# Editing a minibinder against a thioredoxin-like fold protein

The site on this target, a thioredoxin-like fold domain-containing protein from Alphaproteobacteria, posed a mixed chemical problem. Aromatic and aliphatic side chains lay beside polar loops, accessible backbone and positively charged lysines, so a binder had to cover greasy surface without stranding polar groups.

Target sequence: MNELKLIAIITVMTVGGMSKAFADQMVFVHSPGCMYCQMWREEILPIYHKTAEGKRLPLREVNLDKGMPDDLKDLAYPSFTPTFIIVDSENHEVGRILGYNPEFFWGFVQKFIRKIDPKFES

Starting minibinder, 73 residues: QSLEERLRRIFRRNGFSDEQAEQVMSVILGRFPDEDPRRMERAVRRAARAARRLKGPERATYALRRIVAALRA

Backbone model:
């Protein structure tokens, strides 16, 4: 299930690359050997797309060792991994979450979603 | 005054927004729960001062990297 949704999201974003518009996104910036990136993959990734937050902010994974994608190069460089960058449909940064602390992660996501969707309920 | 209150004051004095301070604190308190409070405060003070001229997300990221490096040493 998650892989099919991820593939569909990637396919849609690739086709949409001919226009400037993207969906609002959660950009997960990770690097090889990042212990807290792996912890997030184990604890959150399996259920992310099932949450109201994950449906509102489709996941986009970025491997920092491969560099930031061209459409994200104007964002402040995320020199700490993991970093989760919330962007709106025009790739403007709404906010970012530094690192991964399971006690705070969802609260931060909800706070940033409410900056672009004040009536958001999870 | 709690360690968290002292750290928030240090961040505010160096131009961090409450959001920036909360982001940094969530990482360092979670990663270093048994750290000596005086050592933590010293690392935070040094990093926040070093980062105060940065703007936007770079301020919090730079400070965080400095604190993590200092506490791992």
């Amino acid at each position: 299930m998650n892989e099919l949704k991820l593939i569909a999201i990637i396919t849609v974003m690739t086709v949409g690359g001919m226009s400037k518009a993207f969906a609002d996104q959660m950009v997960f910036v990770h690097s090889p050997g990042c212990m807290y990136c792996q912890m997030w993959r184990e604890e959150i990734l399996p259920i992310y797309h099932k949450t109201a937050e994950g449906k509102r902010l489709p996941l986009r994974e970025v491997n920092l060792d491969k560099g930031m994608p061209d459409d994200l190069k104007d964002l402040a460089y995320p020199s700490f991994t993991p970093t989760f960058i919330i962007v709106d449909s025009e790739n403007h940064e709404v906010g970012r979450i530094l690192g991964y602390n399971p006690e705070f992660f969802w609260g931060f996501v909800q706070k940033f979603i409410r900056k672009i969707d004040p009536k958001f309920e999870s | 005054q709690s360690l968290e209150e002292r750290l928030r004051r240090i961040f505010r004095r160096n131009g961090f927004s409450d959001e920036q301070a909360e982001q940094v604190m969530s990482v360092i308190l979670g990663r270093f729960p048994d750290e000596d409070p005086r050592r933590m405060e010293r690392a935070v003070r040094r990093a926040a001062r070093a980062a105060r001229r940065l703007k936007g997300p770079e301020r919090a990221t730079y400070a965080l990297r400095r604190i993590v490096a200092a506490l791992r040493a």

All structures and outcomes here were computed by a predictive model, not measured in an assay.

In the starting model, binder helix 2 met a target helix: binder E19 and E22 formed salt bridges with target K115 and K111, and lay against F112 and F108, respectively. Binder Q23 hydrogen-bonded to the backbone of target L98, the backbone of binder S26 bonded to target N101, and binder R31 rested on target Y36 and F80. Binder helix 4 covered target A76, S79, F80, R96 and L98.

## Step 1: A50L

Following A50L, predicted binding was greatly reduced. Binder A50, in helix 3, had no stable contact with the target, and the variant could not be placed reliably. The contacts did not explain the loss, though leucine may have crowded the binder's own fold. The starting design was retained.

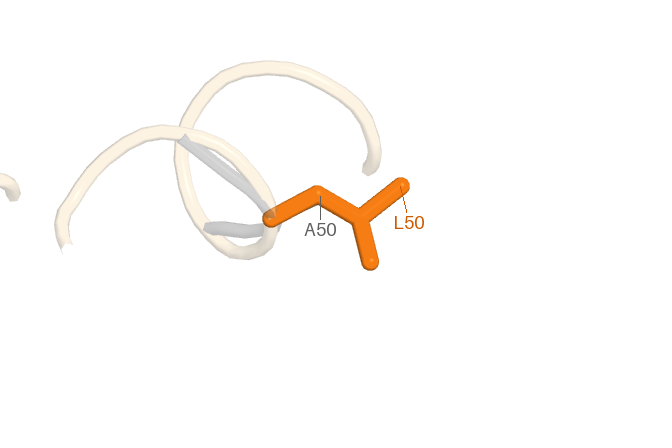
A50L laid onto the earlier pose, with the old side chain gray and the new one orange; target residues, blue in close-ups, are too distant to be drawn. In every panel, a dashed line is a polar contact in that particular model; the discussion ignores those that don't recur across predictions.

## Step 2: T61S and L64A

T61S and L64A, when placed in the starting design, shifted predicted binding favorably. In binder helix 4, T61 had rested on target S79, and L64 on target F80 and L98. S61 only grazed S79 and L98, while A64 kept the F80 contact.

Meanwhile, binder Q23 gained a hydrogen bond to the backbone of target R96, and binder V27 settled against target L98. Trimming helix 4 may have let helix 2 sit closer, although neither edit was tested alone. Both were carried forward.

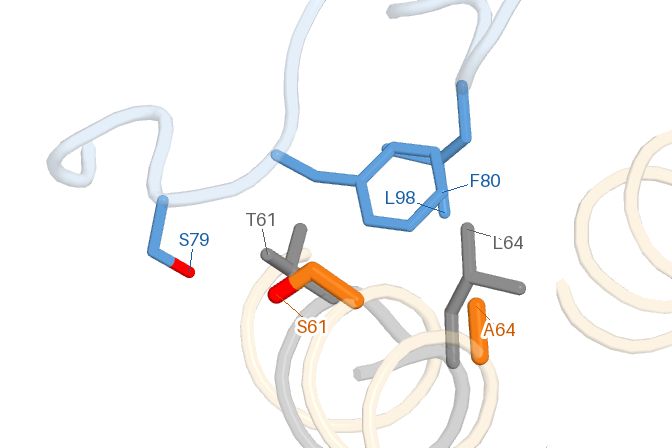
T61S and L64A with target S79, F80 and L98.

## Step 3: E19M and A60F

The E19M and A60F variant was predicted to bind far worse than the best design so far. Methionine could not preserve the salt bridge from binder E19 to target K115, and phenylalanine added a ring in helix 4 where A60 had just brushed target L98. No dependable binding arrangement emerged. Lost charge or added bulk could have been responsible, and both edits were dropped.

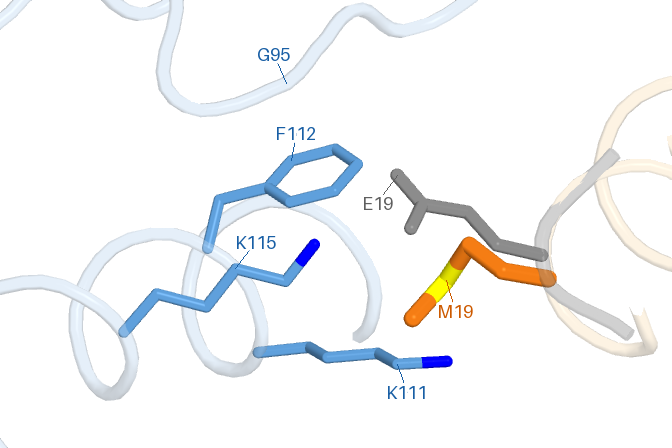
E19M laid onto the earlier pose, with target G95, K111, F112 and K115.

## Step 4: S26N and S61E

Our model suggested that S26N with S61E strongly hindered recognition of the target. Binder S26 had nestled against target F104 and F108, while binder S61 lay at the fringe of target S79 and L98. Both replacements put larger polar groups near hydrophobic surface, and the binder's position became uncertain. This step could not separate their effects, and neither was kept.

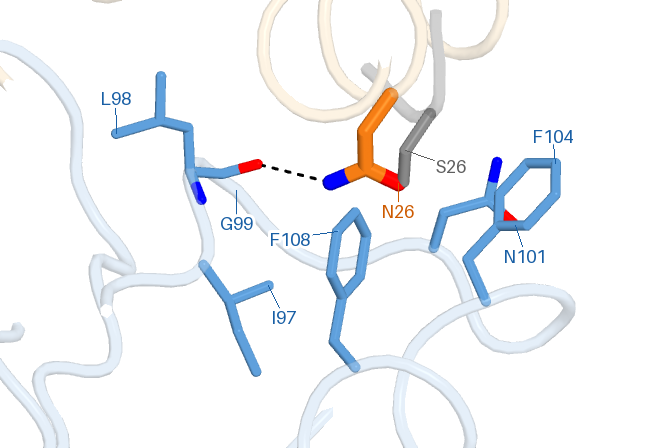
S26N with target I97, L98, G99, N101, F104 and F108.

## Step 5: S26N

Following S26N alone, computed binding fell sharply, again without a credible pose. This edit was therefore enough to disrupt the modelled interface. Asparagine could in principle make the same backbone hydrogen bond to target N101, so the likelier problem was fitting its larger amide against target F104 and F108. Serine stayed.

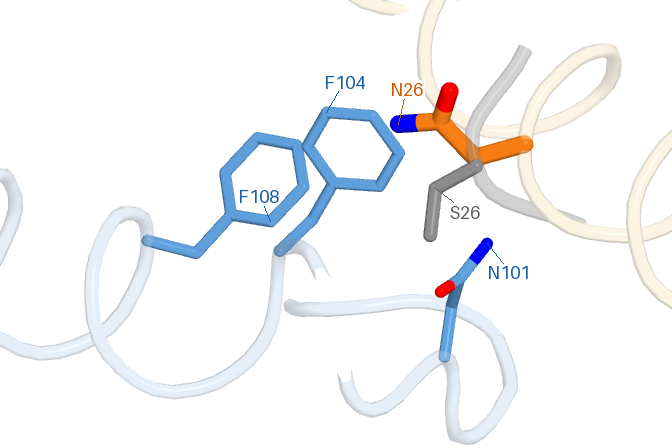
S26N with target N101, F104 and F108.

## Step 6: S26N and P57N

S26N and P57N, when placed in the best design so far, shifted predicted binding very unfavorably. Binder P57, in helix 4, had leaned on target A76 and R96, but the variant gave no trustworthy contacts to compare. Because S26N already caused a large loss alone, the step showed only that P57N did not rescue it. Both were discarded.

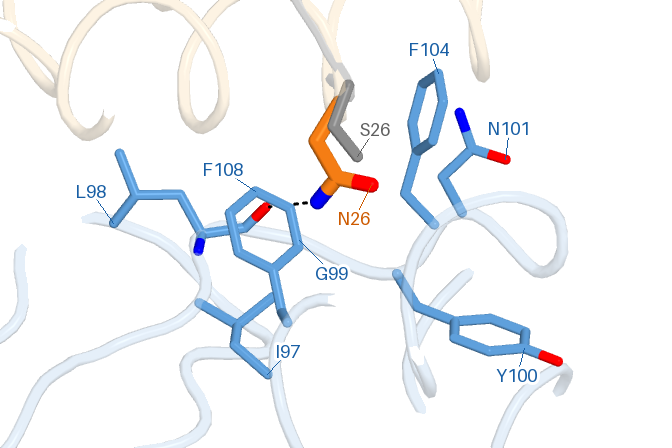
S26N with target I97, L98, G99, Y100, N101, F104 and F108.

## Step 7: E19Y

The E19Y variant was predicted to bind worse. Tyrosine maintained contact with target F112 and hydrogen-bonded to the backbone of target R96. However, the salt bridge to target K115 disappeared, as did the bond from binder Q23 to R96. The new hydrogen bond apparently did not repay those losses, and glutamate was retained.

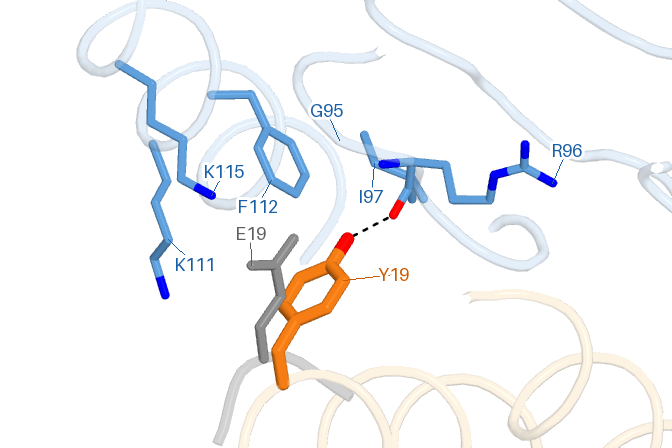
E19Y with target G95, R96, I97, K111, F112 and K115.

## Step 8: G30A and R65T

Our model suggested that G30A with R65T enhanced recognition of the target. In binder helix 2, G30 had hardly reached target N101, whereas alanine sat against it. In helix 4, R65 had lain on target S79 and F80, which threonine only skimmed. Binder L29 gained contact with target F104 and binder S61 hydrogen-bonded to target S79, while binder P57 left target A76.

Alanine favors helices more than glycine does and may also have filled a small gap, but the gain belonged to the pair. Both edits were carried forward.

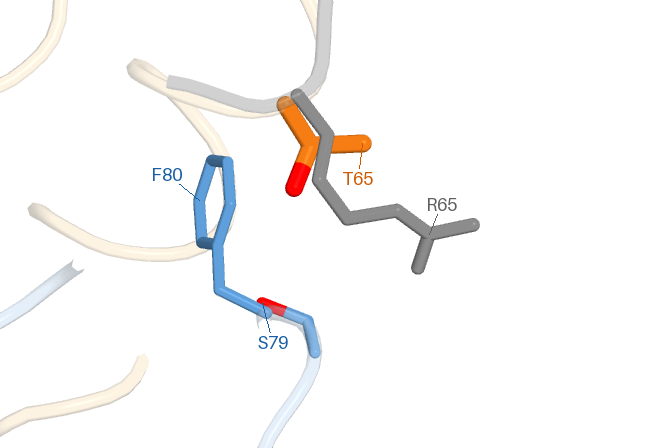
R65T with target S79 and F80.

## Step 9: V27Y and P57Y

Following V27Y and P57Y, predicted binding was much reduced. Binder V27, in helix 2, had fitted against target F80 and L98, and binder P57 against target R96. With tyrosines at both positions, the model found no convincing complex. Either ring may have been too large for its space, and neither was adopted.

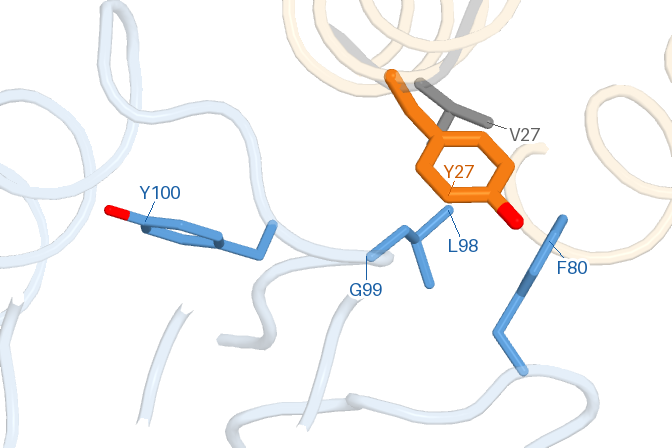
V27Y laid onto the earlier pose, with target F80, L98, G99 and Y100.

## Step 10: S26Q and V27L

S26Q and V27L, when introduced together, shifted computed binding far downward and left the pose unresolved. These helix 2 neighbors had faced target F104 and F108, and F80 and L98, respectively. Glutamine may have crowded position 26 as asparagine seemed to, so the effect of the conservative leucine edit remained unknown. The best design so far was unchanged.

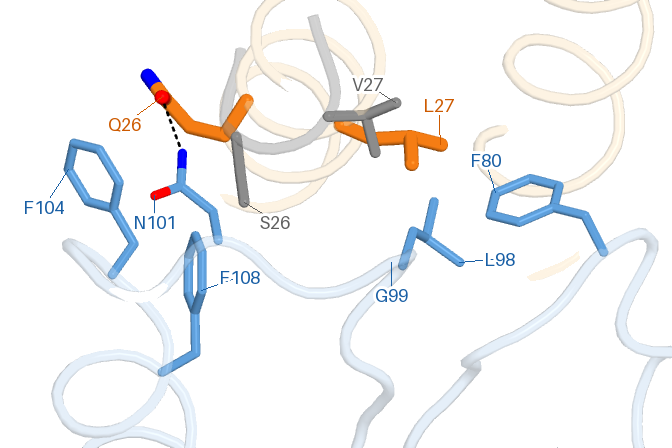
S26Q and V27L with target F80, L98, G99, N101, F104 and F108.

## Step 11: R31Y

The R31Y variant was predicted to bind far worse. Like arginine at this helix 2 position, tyrosine lay against target Y36 and F80. It also hydrogen-bonded to the backbone of target Y100, and binder P57 regained target A76. These contacts did not account for the loss. Arginine's charge or flexibility may have mattered, and it was kept.

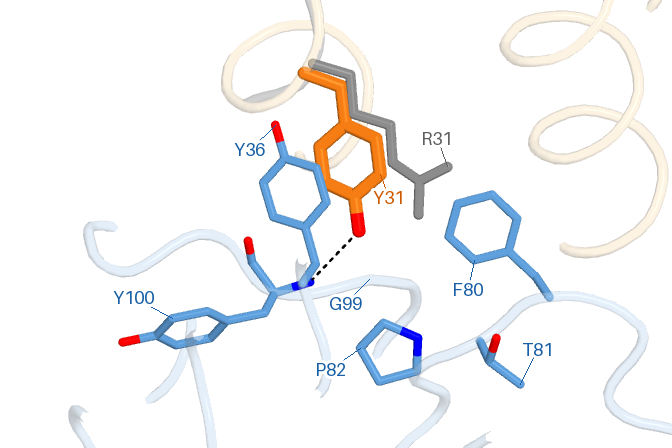
R31Y with target Y36, F80, T81, P82, G99 and Y100.

## Step 12: E19G and E58A

Our model suggested that E19G with E58A severely hindered recognition, leaving no reliable placement. Glycine removed the side chain that had met target F112 and K115, and may have loosened helix 2. Binder E58, in helix 4, had made only glancing contact with target A76. That made E19G the likelier cause, though it was not isolated. Neither edit was retained.

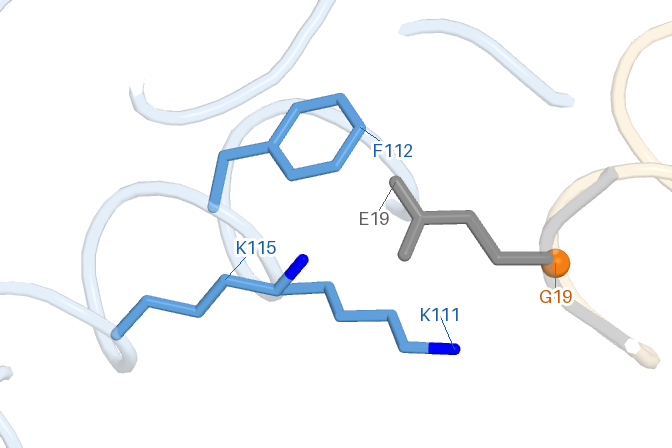
E19G laid onto the earlier pose, with target K111, F112 and K115.

## Step 13: L54G

Following L54G, predicted binding was enhanced. Neither leucine nor glycine at this binder loop position touched the target consistently, so direct contacts offered no explanation. Glycine can adopt backbone angles that are difficult for other residues and may have eased the turn into helix 4. The edit was carried forward.

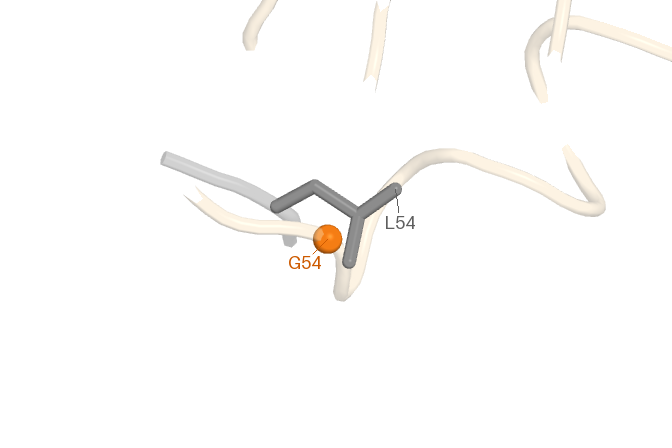
L54G, with no target residue near enough to be drawn.

## Step 14: A30T and R31M

A30T and R31M, when placed in the best design so far, shifted predicted binding very unfavorably. Binder A30 had touched target N101, while binder R31 lay on target Y36 and F80 and by now hydrogen-bonded to the T81 backbone. The variant had no well-defined pose. Branched threonine may have crowded N101, or methionine may have lacked the polar tip needed near T81. Both were dropped.

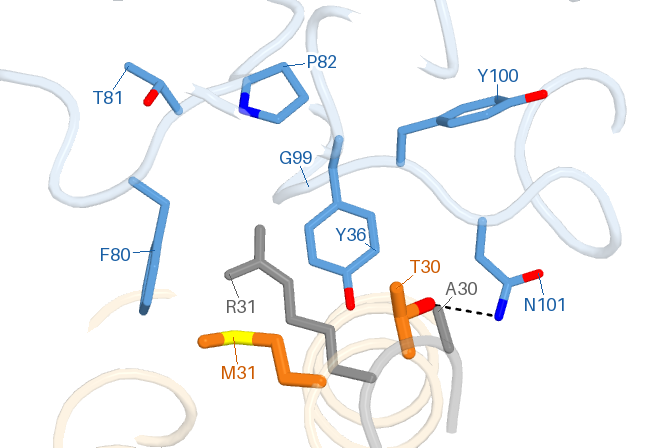
R31M and A30T with target Y36, F80, T81, P82, G99, Y100 and N101.

## Step 15: V27W and P57W

The V27W and P57W variant was predicted to bind far worse and could not be positioned with confidence. Binder V27 had contacted target F80 and L98, and binder P57 target A76 and R96. As with the tyrosines, at least one position seemed unable to accept a large ring. Valine and proline stayed.

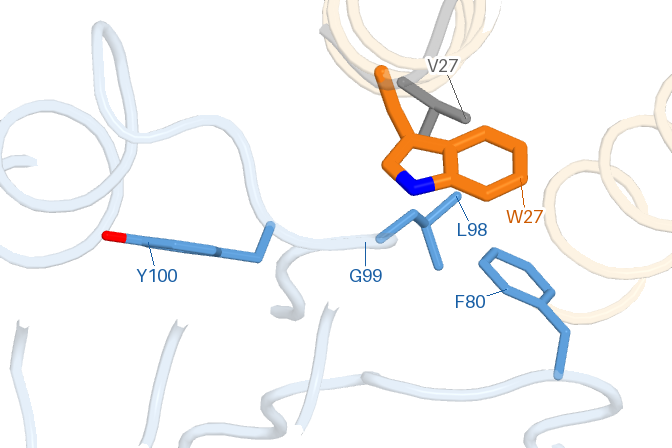
V27W with target F80, L98, G99 and Y100.

## Step 16: Q23Y and E58K

Our model suggested that Q23Y with E58K greatly hindered recognition. Binder Q23 had lain against target I97, L98 and F108 while hydrogen-bonding to the L98 backbone, and binder E58 had rested on target A76. No reliable complex remained. Tyrosine probably could not copy glutamine's geometry, but the charge reversal at position 58 could also have contributed. Neither edit was kept.

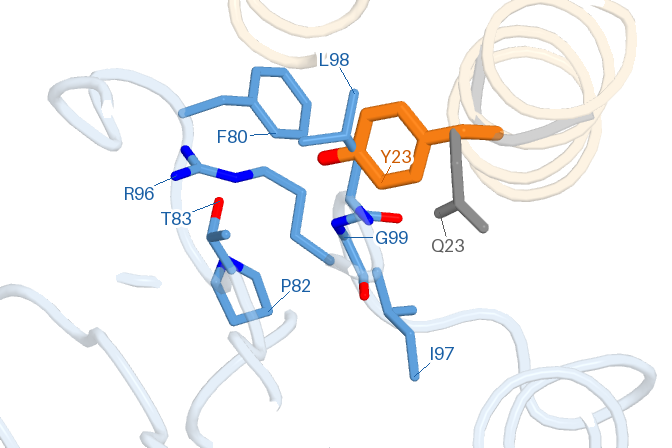
Q23Y laid onto the earlier pose, with target F80, P82, T83, R96, I97, L98 and G99.

## The resulting design: G30A, L54G, T61S, L64A and R65T

The best design overall came from step 13. It was predicted to bind far better than the start, with a confidently modelled interface.

Final sequence: QSLEERLRRIFRRNGFSDEQAEQVMSVILARFPDEDPRRMERAVRRAARAARRGKGPERASYAATRIVAALRA

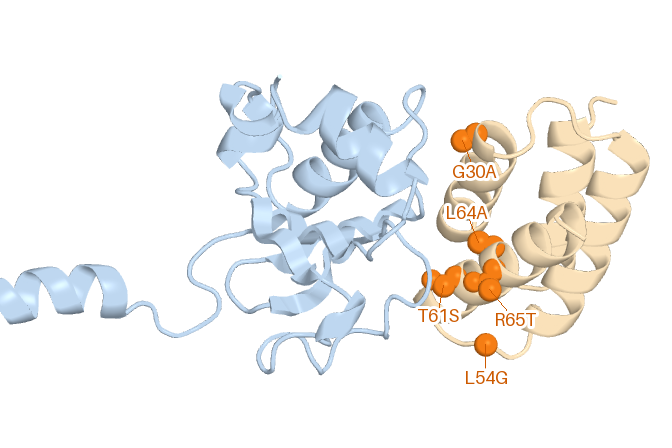
The whole final complex, with the target pale blue, the binder pale orange and side chains that differ from the start as orange spheres.

## What the predictions favored

Binder helix 2 carried most of the modelled interface. The predictions favored glutamate at position 19 opposite target K115, alongside the unedited E22 opposite K111, and Q23 reaching the target L98 backbone. They favored compact residues in the middle: serine at 26 beside target F108, valine at 27 on F80 and L98, and alanine at 30 against N101. Binder L29 covered target F104, and R31 combined packing on target Y36 and F80 with a backbone hydrogen bond to T81.

On helix 4, binder P57 and E58 met target A76, while A64 and V68 met F80. Smaller residues at 61, 64 and 65 were favored within paired edits, as was glycine alone at loop position 54.

The clearest edits to avoid were A50L, S26N, R31Y and, less severely, E19Y, each of which lowered predicted binding alone. Paired edits also argued, less decisively, against large rings at binder positions 23, 27, 57 and 60. Although the site was rich in aromatic residues, the predictions favored meeting them with compact side chains and well-placed polar groups.